# Substitutions in a minibinder against the Ypar31 protein

Target, Ypar31 protein: MNVISAILLNEHPVKGCIQDGNGNTKPFPIFAIDGLPLNIWISKNTSFKDANSSVPAQGWLYDFENSVPLSNAWKLLKPETSEYGAVSTVIPILICSDDLDLVCNVIMIEQMVTESEVQWIRFGVAWNNMHDLVTSVVWEKPFTSPVLTFKLSNFEEAYNNLKNLDEVWSGAI

Starting binder: GEKYAYSITILDDDGRLYYNMLYVYEDDDHAITMNVYVPVDPGDNDETVLEIFEKYKKQFLKFIEELKNQ

All structures and effects on binding described here are computed predictions, plausible but not measured.

1. Asn35Gln/Ile-for-leucine substitutions come first, as Asn35Gln/Leu67Ile. Asn35, in the binder's third strand, pairs its backbone with target Thr135, and Leu67, in the helix, rests against target Val138. The modelled interface improves, and this design becomes the running best. Gln35 keeps the pairing, while Ile67 touches target Trp127 as well as Val138. Binder Tyr56 also meets target Val134, and binder Glu66 hydrogen-bonds to target Trp127. A better seated helix may explain the gain, though neither substitution can be credited alone.

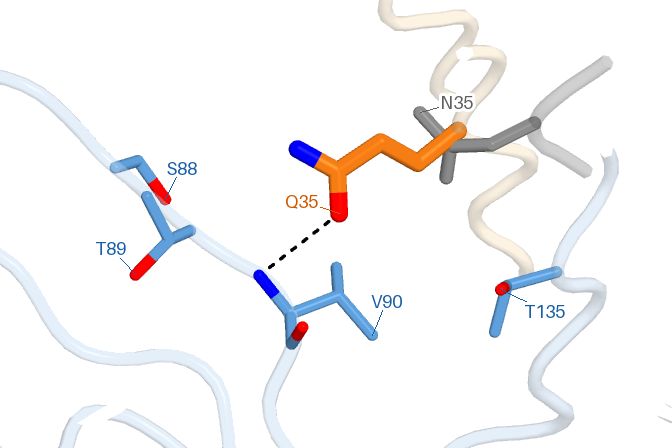
Asn35Gln near target Ser88, Thr89, Val90 and Thr135, with the old side chain gray, the new one orange and the target's residues blue. Throughout, dashed lines are the polar contacts of just the one model drawn; only those that persist from model to model count as bonds in the text.

2. Asp13Leu/Ala31Trp replaces a first-strand aspartate salt-bridged to target Lys75 and a third-strand alanine that lies against target Trp139 and pairs with its backbone. Computed binding is about the same, so neither is kept. Leu13 touches target Asn72, Lys75 and Leu76, and Trp31 adds target Arg122 and Phe143. The extra packing may only offset the loss of the salt bridge and of binder Glu66's hydrogen bond.

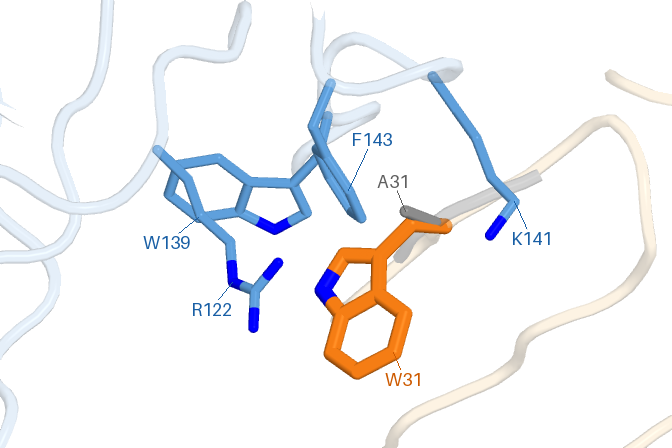
Ala31Trp with target Arg122, Trp139, Lys141 and Phe143.

3. Asp29Gln removes the charge from a binder loop residue that only grazes target Lys141. The modelled interface is essentially unchanged, and the running best stands. Gln29 is just as peripheral, which suggests that the acid contributes little despite the nearby lysine.

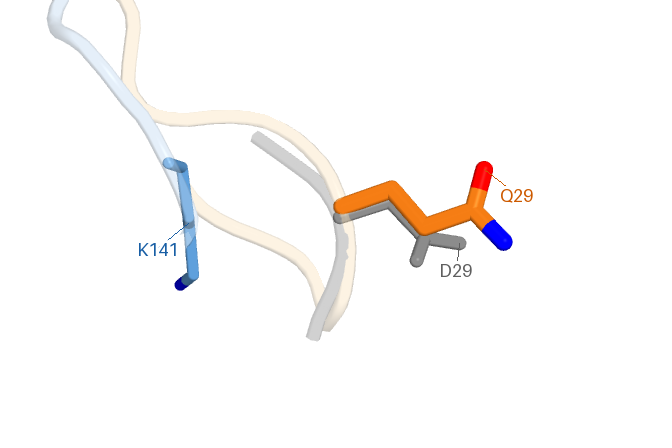
Asp29Gln beside target Lys141.

4. Tyr37Leu falls in the third strand, where the tyrosine leans on target Pro69 and pairs its backbone with target Leu133. Computed binding goes up, making this the running best. Leu37 keeps the pairing but now contacts target Leu76. In the binder's second strand, Tyr18 hydrogen-bonds to target Lys75, Asn20 bonds to the backbone of target Ser88, and Leu22 settles against that serine, while binder Phe63 leaves target Val138. The smaller, branched side chain probably fits better beside the target helix and lets the sheet draw closer.

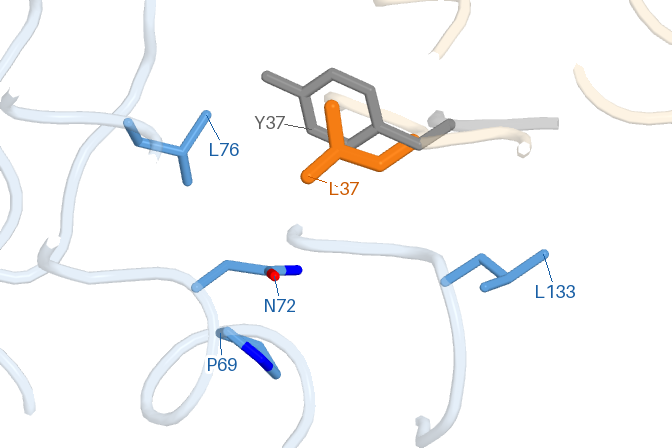
Tyr37Leu among target Pro69, Asn72, Leu76 and Leu133.

5. His30Glu puts an acid early in the third strand, where the histidine makes marginal contact with target Lys141. The substitution is computed to be roughly neutral and is not carried forward. Glu30 forms no salt bridge with the lysine. Binder Ala31 gains target Phe143, but binder Tyr18 and Asn20 lose their hydrogen bonds, so those bonds seem dispensable.

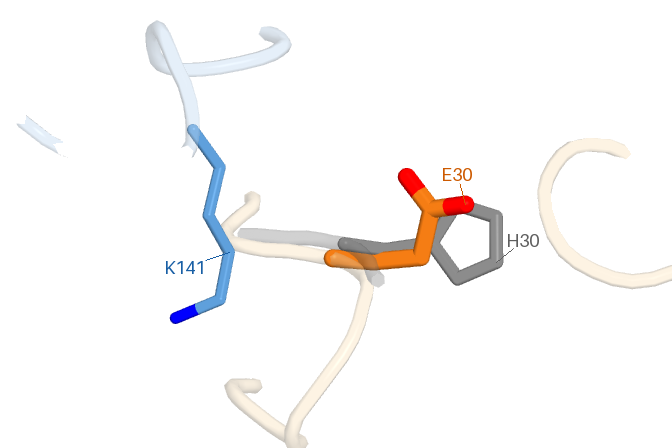
His30Glu beside target Lys141.

6. Met34Gly strips a mid-strand side chain that lies against target Val134. The modelled interface deteriorates sharply, and Met34 stays. Gly34 hardly reaches target Thr135 and Ser136, and binder Tyr18, Asn20 and Leu22 lose their contacts. Glycine probably both leaves a cavity and loosens the strand that pairs with the target.

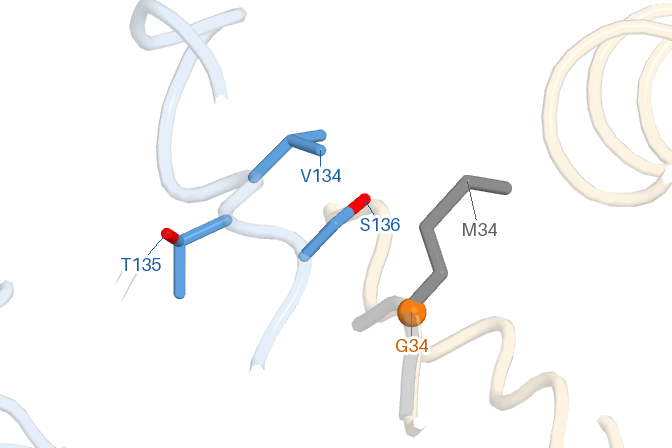
Met34Gly opposite target Val134, Thr135 and Ser136.

7. Met34Val/Phe63Gly changes the same methionine on target Val134, together with a helix phenylalanine that contacts target Trp127 and Ser136. The pair is computed to be strongly unfavorable and is dropped. Val34 touches target Ser136 instead, Gly63 scarcely meets the tryptophan, and binder Ile67 and Gln70 lose target Val138 and Trp127, respectively. Losing the ring plausibly unseats the helix, but the valine's share cannot be separated.

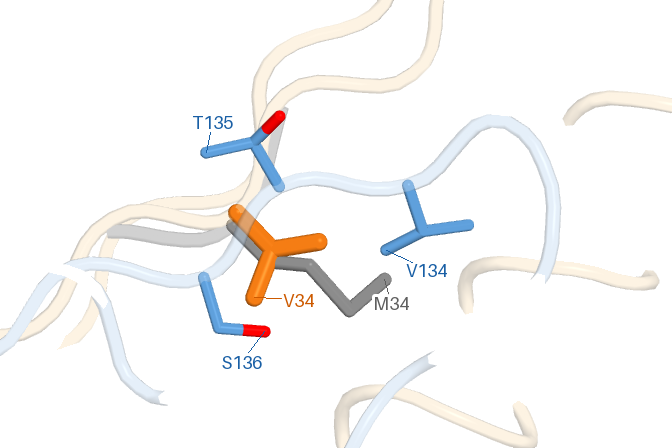
Met34Val opposite target Val134, Thr135 and Ser136.

8. Leu37Phe puts a ring where the leucine touches target Leu76 and pairs with target Leu133. Computed binding goes down, so Leu37 is retained. Phe37 keeps both interactions and also reaches target Leu70, yet the contacts of binder Tyr18, Asn20 and Leu22 disappear. As with tyrosine, an aromatic ring here seems to hold the second strand away.

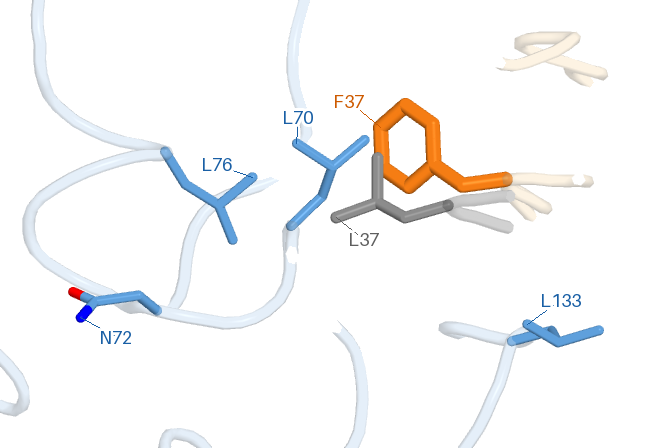
Leu37Phe among target Leu70, Asn72, Leu76 and Leu133.

9. Asp27Trp/Gln35Tyr alters neighboring binder strands. Asp27 makes a backbone hydrogen bond to target Lys141. Gln35 pairs with target Thr135, lies against target Val90 and hydrogen-bonds to that valine's backbone. Computed binding goes down steeply, leaving the running best in place. The binder cannot be placed reliably on the target, so there are no new contacts to explain the result or to single out either substitution.

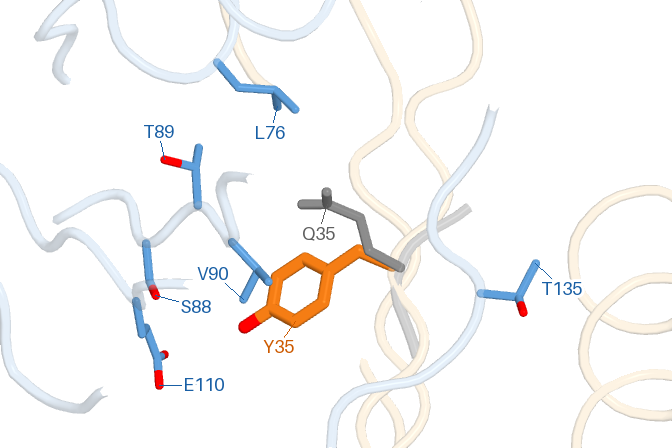
Gln35Tyr with target Leu76, Ser88, Thr89, Val90, Glu110 and Thr135.

10. Leu37Trp/Phe63Trp enlarges both the leucine on target Leu76 and the phenylalanine on target Trp127 and Ser136. The modelled interface deteriorates greatly, and neither is kept. The tryptophans preserve those contacts and Trp63 adds target Val134, but binder Tyr18 loses target Lys75 and binder Ile32 loses target Val138. These modest changes hardly account for the drop, though crowding by one or both rings might.

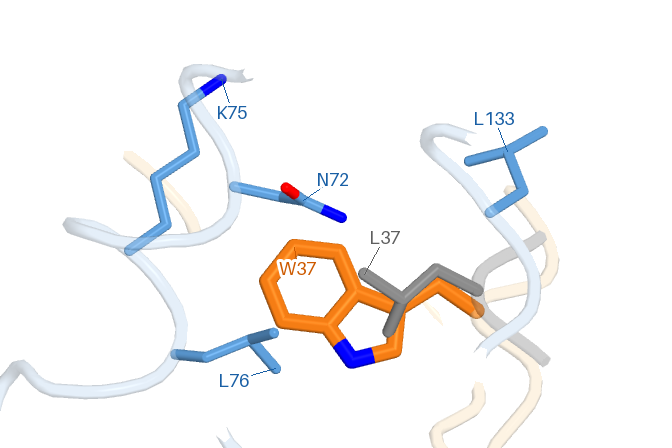
Leu37Trp among target Asn72, Lys75, Leu76 and Leu133.

11. Asp14Ala trims a binder loop residue that just brushes target Lys78. Computed binding holds about level, and the running best is unchanged. Ala14 has no persistent partner on the target, so this position probably matters little to the present interface.

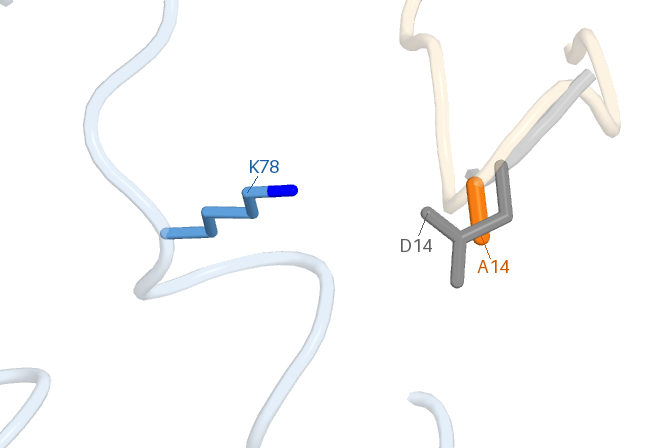
Asp14Ala near target Lys78.

12. Glu66Val/Gln70Ile makes the binder's C-terminal end more hydrophobic. In the running best, Glu66 in the helix only skims target Trp127, while Gln70 rests on it. The design is computed to be about neutral and is set aside. Val66 and Ile70 repeat those contacts, and binder Ala31 picks up target Phe143. These positions may be too exposed for nonpolar side chains to help.

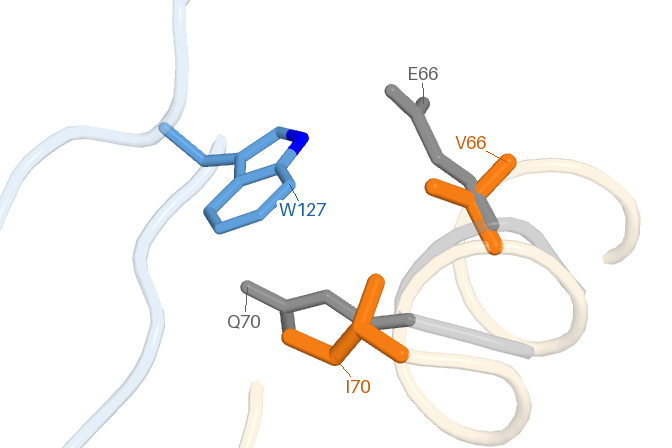
Glu66Val and Gln70Ile near target Trp127.

13. Leu11Phe/Ile32Phe introduces rings into the first and third strands. Leu11 sits just at the reach of target Leu76, Glu80, Val87 and Thr89, and Ile32 contacts target Val138. The modelled interface is about as good as before, and the running best stands. Phe11 engages target Asn72, Lys75 and Leu76, and Phe32 keeps target Val138. Binder Ile67 loses that valine and binder Tyr18 and Asn20 lose their hydrogen bonds, so gains and losses may cancel.

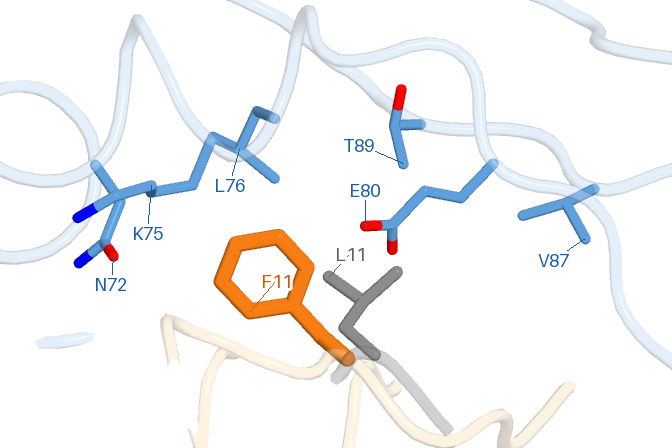
Leu11Phe with target Asn72, Lys75, Leu76, Glu80, Val87 and Thr89.

14. Asn20Ser/Phe63Pro shortens the residue bonded to the backbone of target Ser88 and replaces the ring on target Trp127 and Ser136. The combination is computed to be highly unfavorable and is discarded. Ser20 finds no lasting contact, Pro63 keeps only the tryptophan, and binder Leu22, Ile67 and Gln70 all lose packing. Proline likely distorts the helix, although the serine may contribute too.

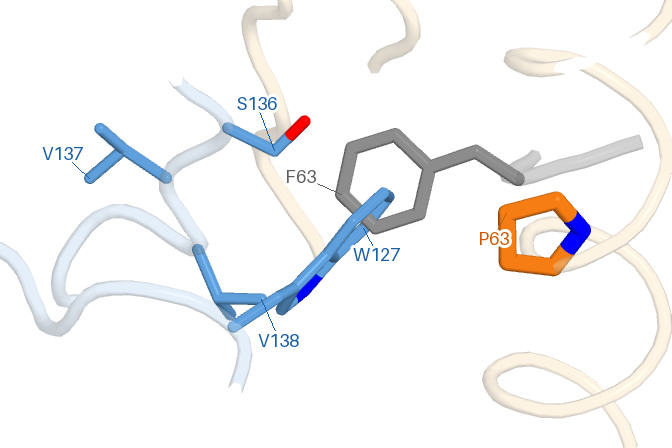
Phe63Pro with target Trp127, Ser136, Val137 and Val138.

15. Leu37Tyr/Ile67Trp restores tyrosine in place of the leucine on target Leu76 and enlarges the isoleucine touching target Trp127 and Val138. Computed binding goes down by a wide margin, so neither is adopted. Tyr37 returns to target Pro69 and loses the backbone pairing with target Leu133, while Trp67 has no stable partner. Binder Asp14 gains a salt bridge to target Lys75, but binder Tyr18, Asn20 and Leu22 lose their former contacts. Either ring may be too bulky for its site.

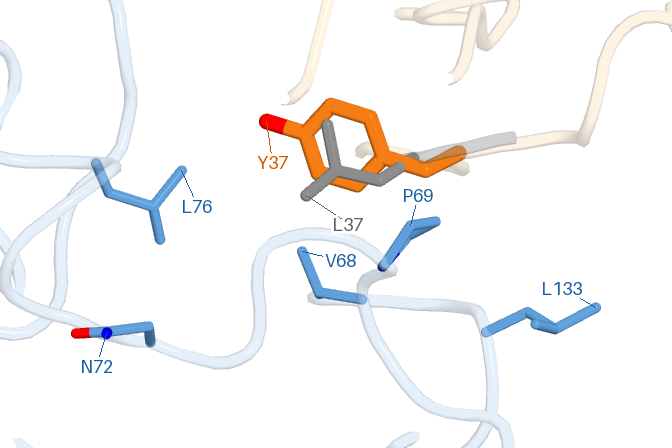
Leu37Tyr among target Val68, Pro69, Asn72, Leu76 and Leu133.

16. Met34His exchanges the methionine on target Val134 for a polar ring. Computed binding changes little, and the running best keeps methionine. His34 still covers the valine and adds a hydrogen bond to target Ser136, while binder Asn20 and Ile32 lose their contacts. Unlike glycine or valine, histidine reaches target Val134, which may be why it is tolerated.

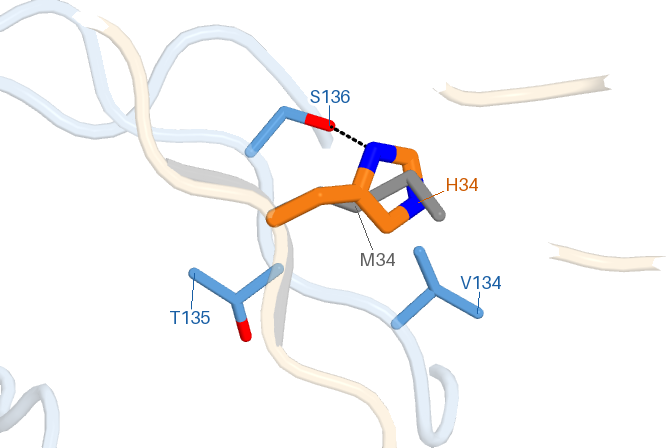
Met34His opposite target Val134, Thr135 and Ser136.

The best design overall is design 4, which carries Asn35Gln/Tyr37Leu/Leu67Ile. Its interface is confidently predicted, and its computed binding is far better than that of the start.

Final binder: GEKYAYSITILDDDGRLYYNMLYVYEDDDHAITMQVLVPVDPGDNDETVLEIFEKYKKQFLKFIEEIKNQ

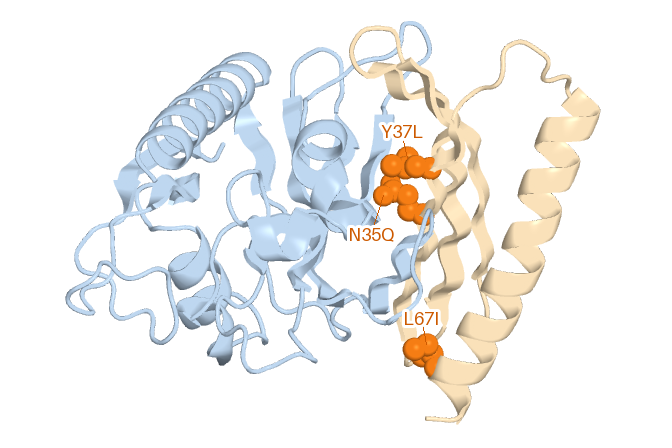
The whole final complex, with the target pale blue, the binder pale orange and the side chains that differ from the start as orange spheres.

The predictions favor a binder whose third strand extends the target's sheet, with binder residues 31, 33, 35 and 37 pairing with the backbones of target Trp139, Val137, Thr135 and Leu133. The clearest side-chain preference is for leucine over tyrosine or phenylalanine at binder position 37, against target Leu76. Position 34 appears to need a side chain that reaches target Val134, such as methionine or histidine. Glutamine at 35 against target Val90, and phenylalanine at 63 and isoleucine at 67 around target Trp127, are also favored, though that evidence comes only from paired substitutions.

The predictions argue against glycine at binder position 34 and aromatic rings at 37. Less certainly, they disfavor glycine or proline at 63 and larger rings at 27, 35, 63 and 67. Changing charge or adding hydrophobic surface at the rim, at binder positions 13, 14, 29, 30, 66 and 70, brings no computed gain in the combinations tried.